# Minibinder design against a DUF86 domain-containing protein

Target, a DUF86 domain-containing protein from Candidatus Woesearchaeota: MSRIKDKIKEIETYLEELTEIVPKDLSEYAENKLIKAACERYFEKIIEATTDLAFLIISSKKLEIPQEDIDAFKILFKHEFISEELCEKLKQAKGMRNILAHQYGIIDDEIVFESLNNELEKDIKHFLKMINIF

Starting binder, 85 residues: MSDEELEELKEEFVRRVMKLIEKLGVTDESRAEDTFYGILWMFAFENKLNELPSEKLSRFRREAKEELKREYEEYLKRREAEEKQ

Computed backbone of the complex, before any changes:
């Protein structure tokens, strides 16, 4: 239980720090390599910690053992901890993280900027709420 | 958006996913699924797929995944044949 609470606090901290550094203006994001690198690093940390939280919940609730790392969100959906829509959004966020790690330069800065400002925090906070731990 | 336009987008989407899978030499199913969802995130933004009725979007994803699975299996067979030399 305390490991789950610690992981939730970790995710919330990363979200707050990311929100403080993400520019409100696309041109500021696109023109600053240091801001882009920091935002991508926070995105990676948030997705990794969210995936870790999913595994902690699976273990705590004694659900089925994941066969692969990608299975964590699907298992939570199957056992009704999250909706299908949220599961799909989290899978997409995980996939986006993979592309950012491998395919720098092919991703439109506008798409990344919009995801960081409008999708990520909403989806992760929704996940934390659906877990219903507090 | 018409059903014909959605079918064309699905074909383009699957081509982009497979192109990246082949470029990166992906042979792990978890990484292939990550690639699928990562490209889906970008493609849906580019083509406003999230504005579709949920039924159409669900069908798009399901059919694209089925088509991708067939192409991915063919890719794995080609890669295995090359490695047996």
């Amino acid at each position: 239980m305390s490991r789950i609470k610690d992981k939730i606090k970790e995710i919330e901290t990363y979200l707050e720090e990311l929100t403080e550094i993400v520019p409100k203006d696309l041109s500021e994001y696109a023109e600053n390599k240091l801001i882009k690198a920091a935002c991508e690093r926070y995105f990676e940390k948030i997705i990794e910690a969210t995936t870790d939280l999913a595994f902690l919940i699976i273990s705590s609730k004694k659900l089925e053992i994941p066969q692969e790392d990608i299975d964590a969100f699907k298992i939570l959906f199957k056992h009704e901890f999250i909706s299908e829509e949220l599961c799909e959004k989290l899978k997409q966020a995980k996939g986006m993280r993979n592309i950012l790690a491998h395919q720098y330069g092919i991703i439109d800065d506008e798409i990344v900027f919009e995801s960081l400002n409008n999708e990520l925090e909403k989806d992760i906070k929704h996940f934390l709420k659906m877990i219903n731990i507090f | 958006m018409s059903d014909e336009e959605l079918e064309e987008l699905k074909e383009e989407f699957v081509r982009r996913v497979m192109k990246l899978i082949e470029k990166l030499g992906v042979t792990d199913e978890s990484r292939a699924e990550d690639t699928f969802y990562g490209i889906l995130w970008m493609f849906a933004f580019e083509n406003k797929l999230n504005e579709l009725p949920s039924e159409k979007l669900s069908r798009f994803r399901r059919e694209a995944k089925e088509e991708l699975k067939r192409e991915y299996e063919e890719y794995l067979k080609r890669r295995e044949a090359e490695e047996k030399q």

The site was largely helical, combining the target's nonpolar Met96, Ile99 and Ile111 with polar and charged residues such as Glu88, Lys91, Gln92 and Lys94, beside a loop carrying Tyr104 and Asp108. The binder met it mainly through helix 2. All structures and effects described here are model predictions, and none has been checked by experiment.

Each mutant was built on, and compared with, the best design so far, called the working design. Mutations are always in the binder, and residues not labelled as the target's belong to the binder.

## Ser30 to Thr

Ser30 to Thr left predicted affinity about level. Serine grazed the target's Glu68, and threonine, one methyl larger, grazed the target's Asp69 instead. Neither made a substantial contact, and serine stayed.

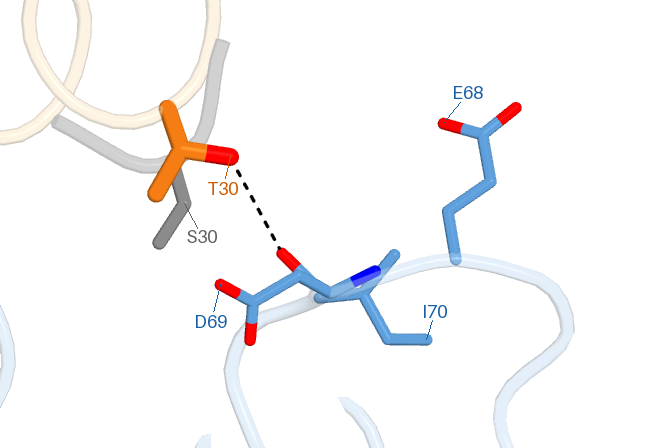
Ser30 to Thr near the target's Glu68, Asp69 and Ile70, with the old side chain gray, the new one orange and target residues blue. In every panel, a dashed line is a polar contact in that particular model; only those that persist from model to model count as bonds in the text.

## Asp34 to Asn and Trp41 to Tyr

Asp34 to Asn with Trp41 to Tyr was predicted to be tolerated, without gain. Neutral asparagine gave up the salt bridge to the target's Lys94 but hydrogen-bonded to its Asn98. Tyrosine kept packing on the target's Gln92, Met96 and Ser115, lost its Ile111 and added a hydrogen bond to its Ser115. Glu33 also came near the target's like-charged Asp71. Gains and losses may have cancelled, and neither mutation was kept.

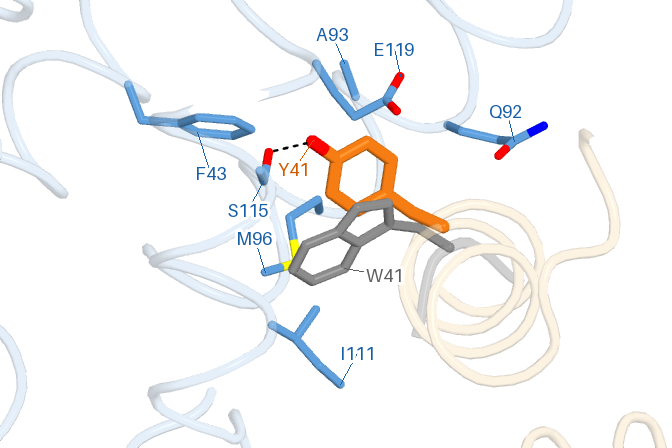
Trp41 to Tyr among the target's Gln92, Met96, Ile111 and Ser115.

## Leu40 to Ile and Phe45 to Ile

The mutant combining Leu40 to Ile and Phe45 to Ile ranked far worse and was dropped. Leu40 had rested on the target's Gln92, and Phe45 on its Ile111 and Glu114. No reliable complex was predicted. Isoleucine branches close to the backbone, which could disturb helix packing, but neither mutation could be singled out.

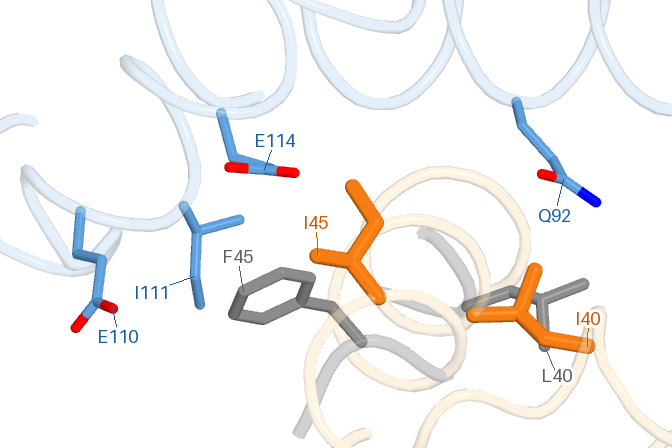
Leu40 to Ile and Phe45 to Ile with the target's Gln92, Ile111 and Glu114.

## Thr35 to Val and Glu46 to Arg

Predicted affinity rose with Thr35 to Val and Glu46 to Arg. Arginine preserved glutamate's packing on the target's Ile111 and added a salt bridge to its Asp108. Valine brushed the target's Ile99, whereas threonine had lacked a steady partner, and Leu20 and Leu24 settled against the target's Tyr104. Reversing the charge beside an aspartate plausibly helped, though it was not tested alone. This became the working design.

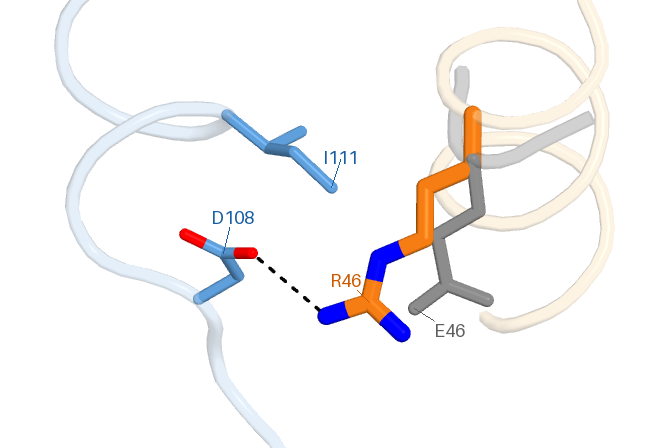
Glu46 to Arg beside the target's Asp108 and Ile111.

## Asp34 to Trp and Tyr37 to Arg

Asp34 to Trp plus Tyr37 to Arg was strongly disfavored by the calculation. Asp34 had bonded to the target's Lys94 and Asn98, while Tyr37 hydrogen-bonded to its Lys91 and packed on its Lys91 and Gln92. The mutant could not be placed with confidence and was discarded. Bulk at a small polar position, or positive charge near lysines, could explain this.

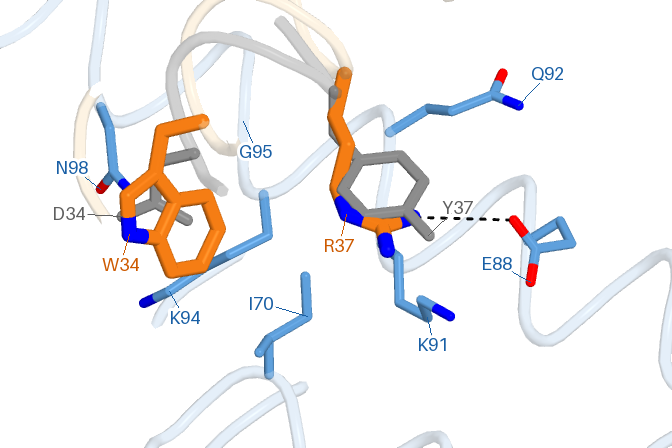
Asp34 to Trp and Tyr37 to Arg near the target's Lys91, Gln92, Lys94 and Asn98.

## Trp41 to Gln and Met42 to Tyr

Trp41 to Gln with Met42 to Tyr was predicted to be very damaging. Trp41 had covered the target's Gln92, Met96 and Ser115, and Met42 its Met96 and Ile111. No dependable binding mode emerged. Glutamine offers no aromatic face, and tyrosine is stiffer than methionine, so either may have spoiled the fit. Both were rejected.

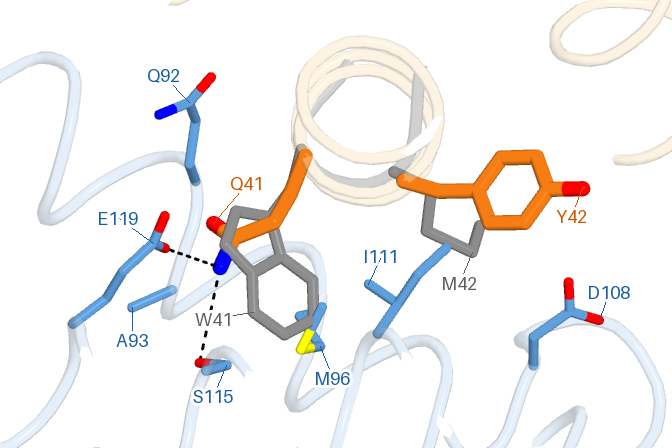
Trp41 to Gln and Met42 to Tyr with the target's Gln92, Met96, Ile111 and Ser115.

## Tyr37 to Phe and Ile39 to Leu

With Tyr37 to Phe and Ile39 to Leu, predicted affinity fell. Phenylalanine still packed on the target's Lys91 and Gln92 and reached its Ile70, but had no hydroxyl for the hydrogen bond to its Lys91. Leucine, like isoleucine, made only glancing contact. Trp41 gained a hydrogen bond to the target's Glu119, while Leu20 left its Tyr104. The missing hydroxyl was one possible cause, and the pair was not adopted.

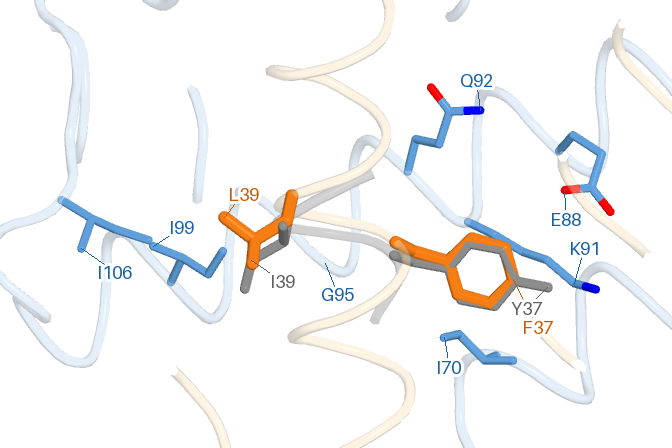
Tyr37 to Phe and Ile39 to Leu with the target's Lys91, Gln92, Ile99 and Ile106.

## Glu33 to Arg and Arg61 to Met

Glu33 to Arg together with Arg61 to Met ranked far worse, leaving the working design unchanged. Glu33 had no lasting target contact, but Arg61, on helix 3, had formed a salt bridge with the target's Glu88. The mutant's placement was uncertain. Methionine cannot pair with an acid, although the charge reversal at position 33 may also have mattered.

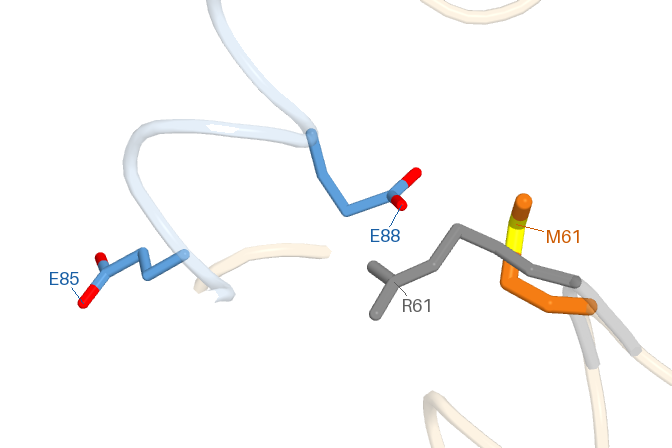
Arg61 to Met near the target's Glu85 and Glu88.

## Leu20 to Val

The calculation was essentially indifferent to Leu20 to Val. The shorter side chain, on helix 1, packed on the target's Ile106 instead of its Tyr104, apparently trading one hydrophobic contact for another. Leucine was retained.

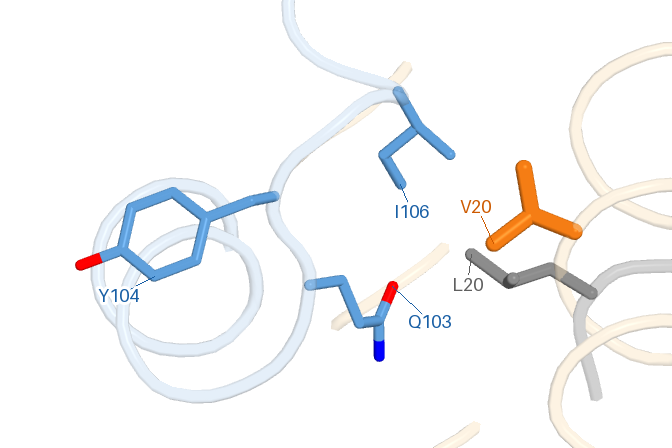
Leu20 to Val beside the target's Tyr104 and Ile106.

## Ser30 to Lys and Leu40 to Asn

Predicted affinity fell sharply for Ser30 to Lys with Leu40 to Asn, and both were abandoned. Ser30 had no consistent partner, while Leu40 lay against the target's Gln92. No trustworthy complex resulted. Asparagine is shorter, polar and a poor helix former, which made it a suspect, but lysine was not ruled out.

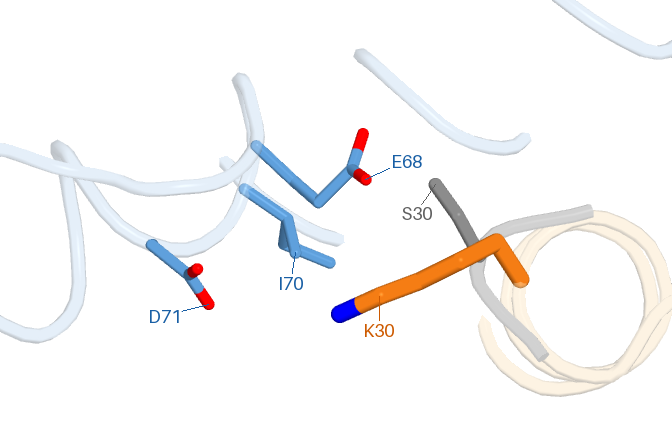
Ser30 to Lys near the target's Glu68, Ile70 and Asp71.

## Leu24 to His

Leu24 to His was predicted to be advantageous and entered the working design. Both side chains packed on the target's Tyr104, and Trp41 regained contact with its Ile111. A flat imidazole ring may suit a tyrosine neighbour, though the contacts did not clearly explain the gain.

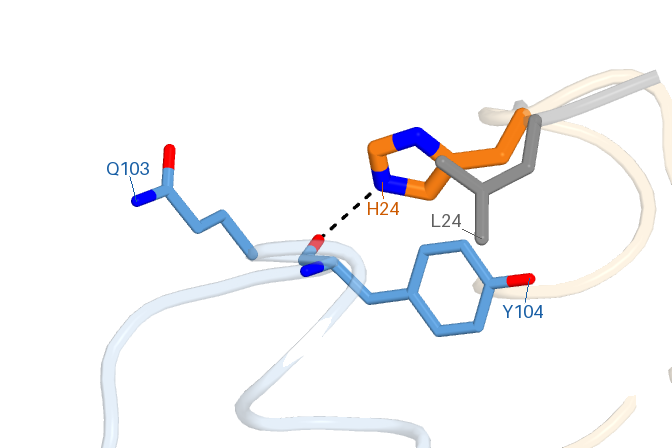
Leu24 to His beside the target's Gln103 and Tyr104.

## Trp41 to Tyr

On its own, Trp41 to Tyr ranked about the same. Tyrosine kept most of tryptophan's packing, losing the target's Val112 but hydrogen-bonding to its Glu119. Elsewhere, Phe45 reached the target's Glu110, Tyr37 lost its hydrogen bond to the target's Lys91, and Lys65 approached that same positive charge. Either aromatic ring seemed adequate here, and tryptophan stayed.

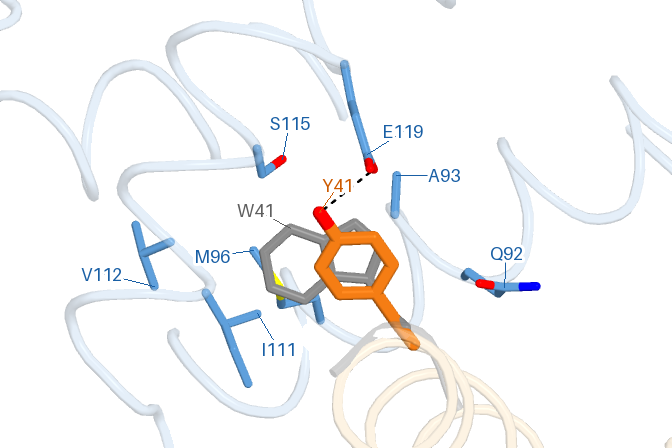
Trp41 to Tyr among the target's Gln92, Met96, Val112, Ser115 and Glu119.

## Val26 to Leu and Arg61 to Trp

The calculation heavily disfavored Val26 to Leu with Arg61 to Trp. Val26, in a loop, had only skimmed the target's Tyr104, whereas Arg61 had formed salt bridges with its Glu85 and Glu88. No convincing arrangement was found, and the mutant was set aside. As with methionine, losing the positive charge was a likely but unisolated cause.

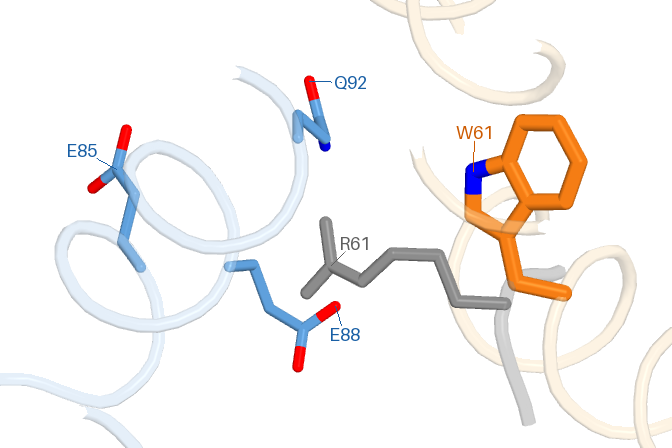
Arg61 to Trp near the target's Glu85, Glu88 and Gln92.

## Tyr37 to Lys

Tyr37 to Lys was predicted to be severely damaging and was not kept. Tyrosine's ring had lain on the target's Lys91 and Gln92, with a hydrogen bond to the former; with lysine, the complex could not be modelled reliably. Alongside the arginine and phenylalanine mutants, this suggested that the position suited an uncharged ring, preferably with a hydroxyl.

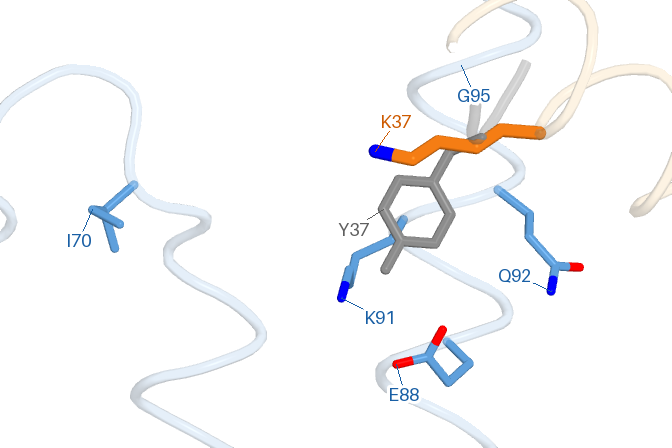
Tyr37 to Lys near the target's Glu88, Lys91 and Gln92.

## Leu20 to Phe and Val35 to Met

Leu20 to Phe and Val35 to Met together barely changed predicted affinity. Both positions still packed on the target's Tyr104, and phenylalanine also reached its Ile106, while Trp41 lost the target's Val112. This edge seemed to accept hydrophobic side chains of several sizes. Neither mutation was carried forward.

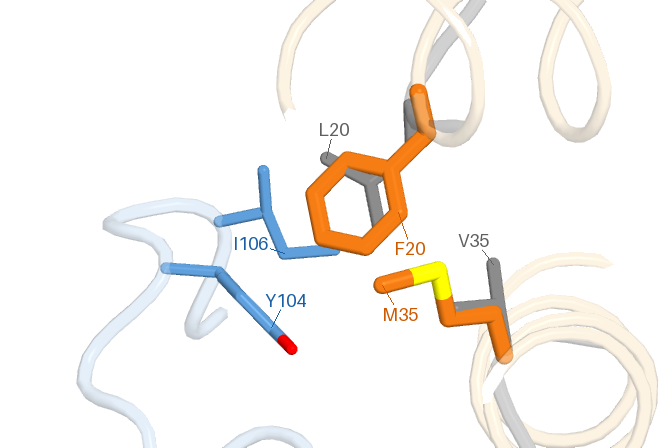
Leu20 to Phe and Val35 to Met with the target's Tyr104 and Ile106.

## Phe45 to Ile and Lys65 to Met

Phe45 to Ile with Lys65 to Met ranked far better and became the working design. Isoleucine kept phenylalanine's contacts with the target's Ile111 and Glu114 and added its Ser115 and Glu119. Trp41 exchanged the target's Ile111 and Val112 for its Phe43 and Ala93, and hydrogen-bonded to its Ser115. Arg61 lost its salt bridge to the target's Glu88.

The smaller residue 45 may have let helix 2 seat more closely. Position 65 had no steady contact either way, but removing a positive charge near the target's Lys91 could also have helped. The result cast suspicion on Leu40 to Ile in the earlier pairing, although the backgrounds differed.

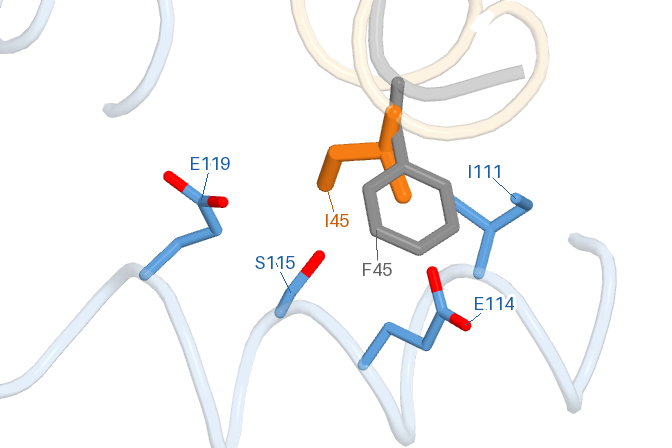
Phe45 to Ile with the target's Ile111, Glu114, Ser115 and Glu119.

## Leu40 to Gln

Leu40 to Gln sent predicted affinity steeply down, so leucine stayed. Glutamine still packed on the target's Gln92, but neighbouring Trp41 lost contact with the target's Ala93 and Glu119 and its hydrogen bond to the target's Ser115. Since mutants with isoleucine and asparagine also fared badly, leucine's shape and nonpolar character together may have helped position Trp41.

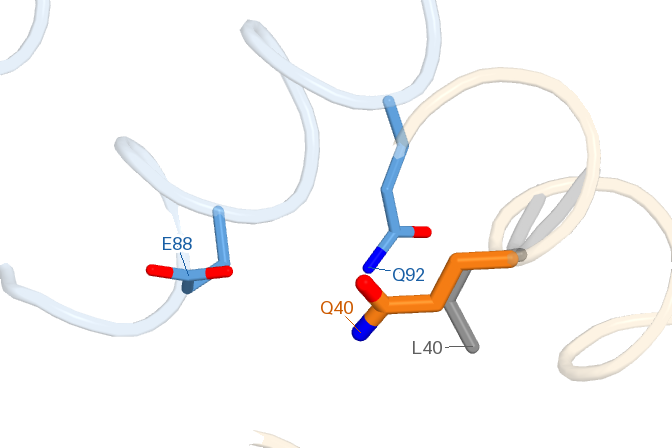
Leu40 to Gln beside the target's Glu88 and Gln92.

## The final design and what the target wants

The best design carried Leu24 to His, Thr35 to Val, Phe45 to Ile, Glu46 to Arg and Lys65 to Met. It ranked far better than the start, with a confidently predicted interface.

Final binder: MSDEELEELKEEFVRRVMKLIEKHGVTDESRAEDVFYGILWMFAIRNKLNELPSEKLSRFRREAMEELKREYEEYLKRREAEEKQ

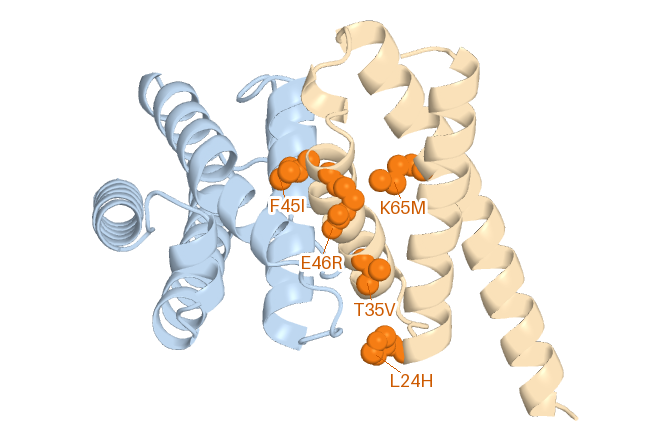
The whole final complex, with the target pale blue, the binder pale orange and side chains that differ from the start as orange spheres.

The predictions favored an interface carried by binder helix 2: tyrosine at 37 against the target's Lys91, leucine at 40 against its Gln92, and tryptophan or tyrosine at 41 against its Met96 and Ser115. Met42 and Ile45 extended the nonpolar packing over the target's Ile111, though neither was tested alone.

Around this core, the favored design matched charges, with Arg46 at the target's Asp108, Arg61 at its Glu85 and Asp34 at its Lys94, where asparagine also appeared tolerable. Beside the target's Tyr104, histidine was preferred at 24, while positions 20 and 35 accepted varied hydrophobic residues.

The calculation argued most clearly against positive charge at 37 and against replacing Leu40. On evidence from paired mutations only, it also discouraged bulk at 34, losing the ring at 41 and removing the charge at 61.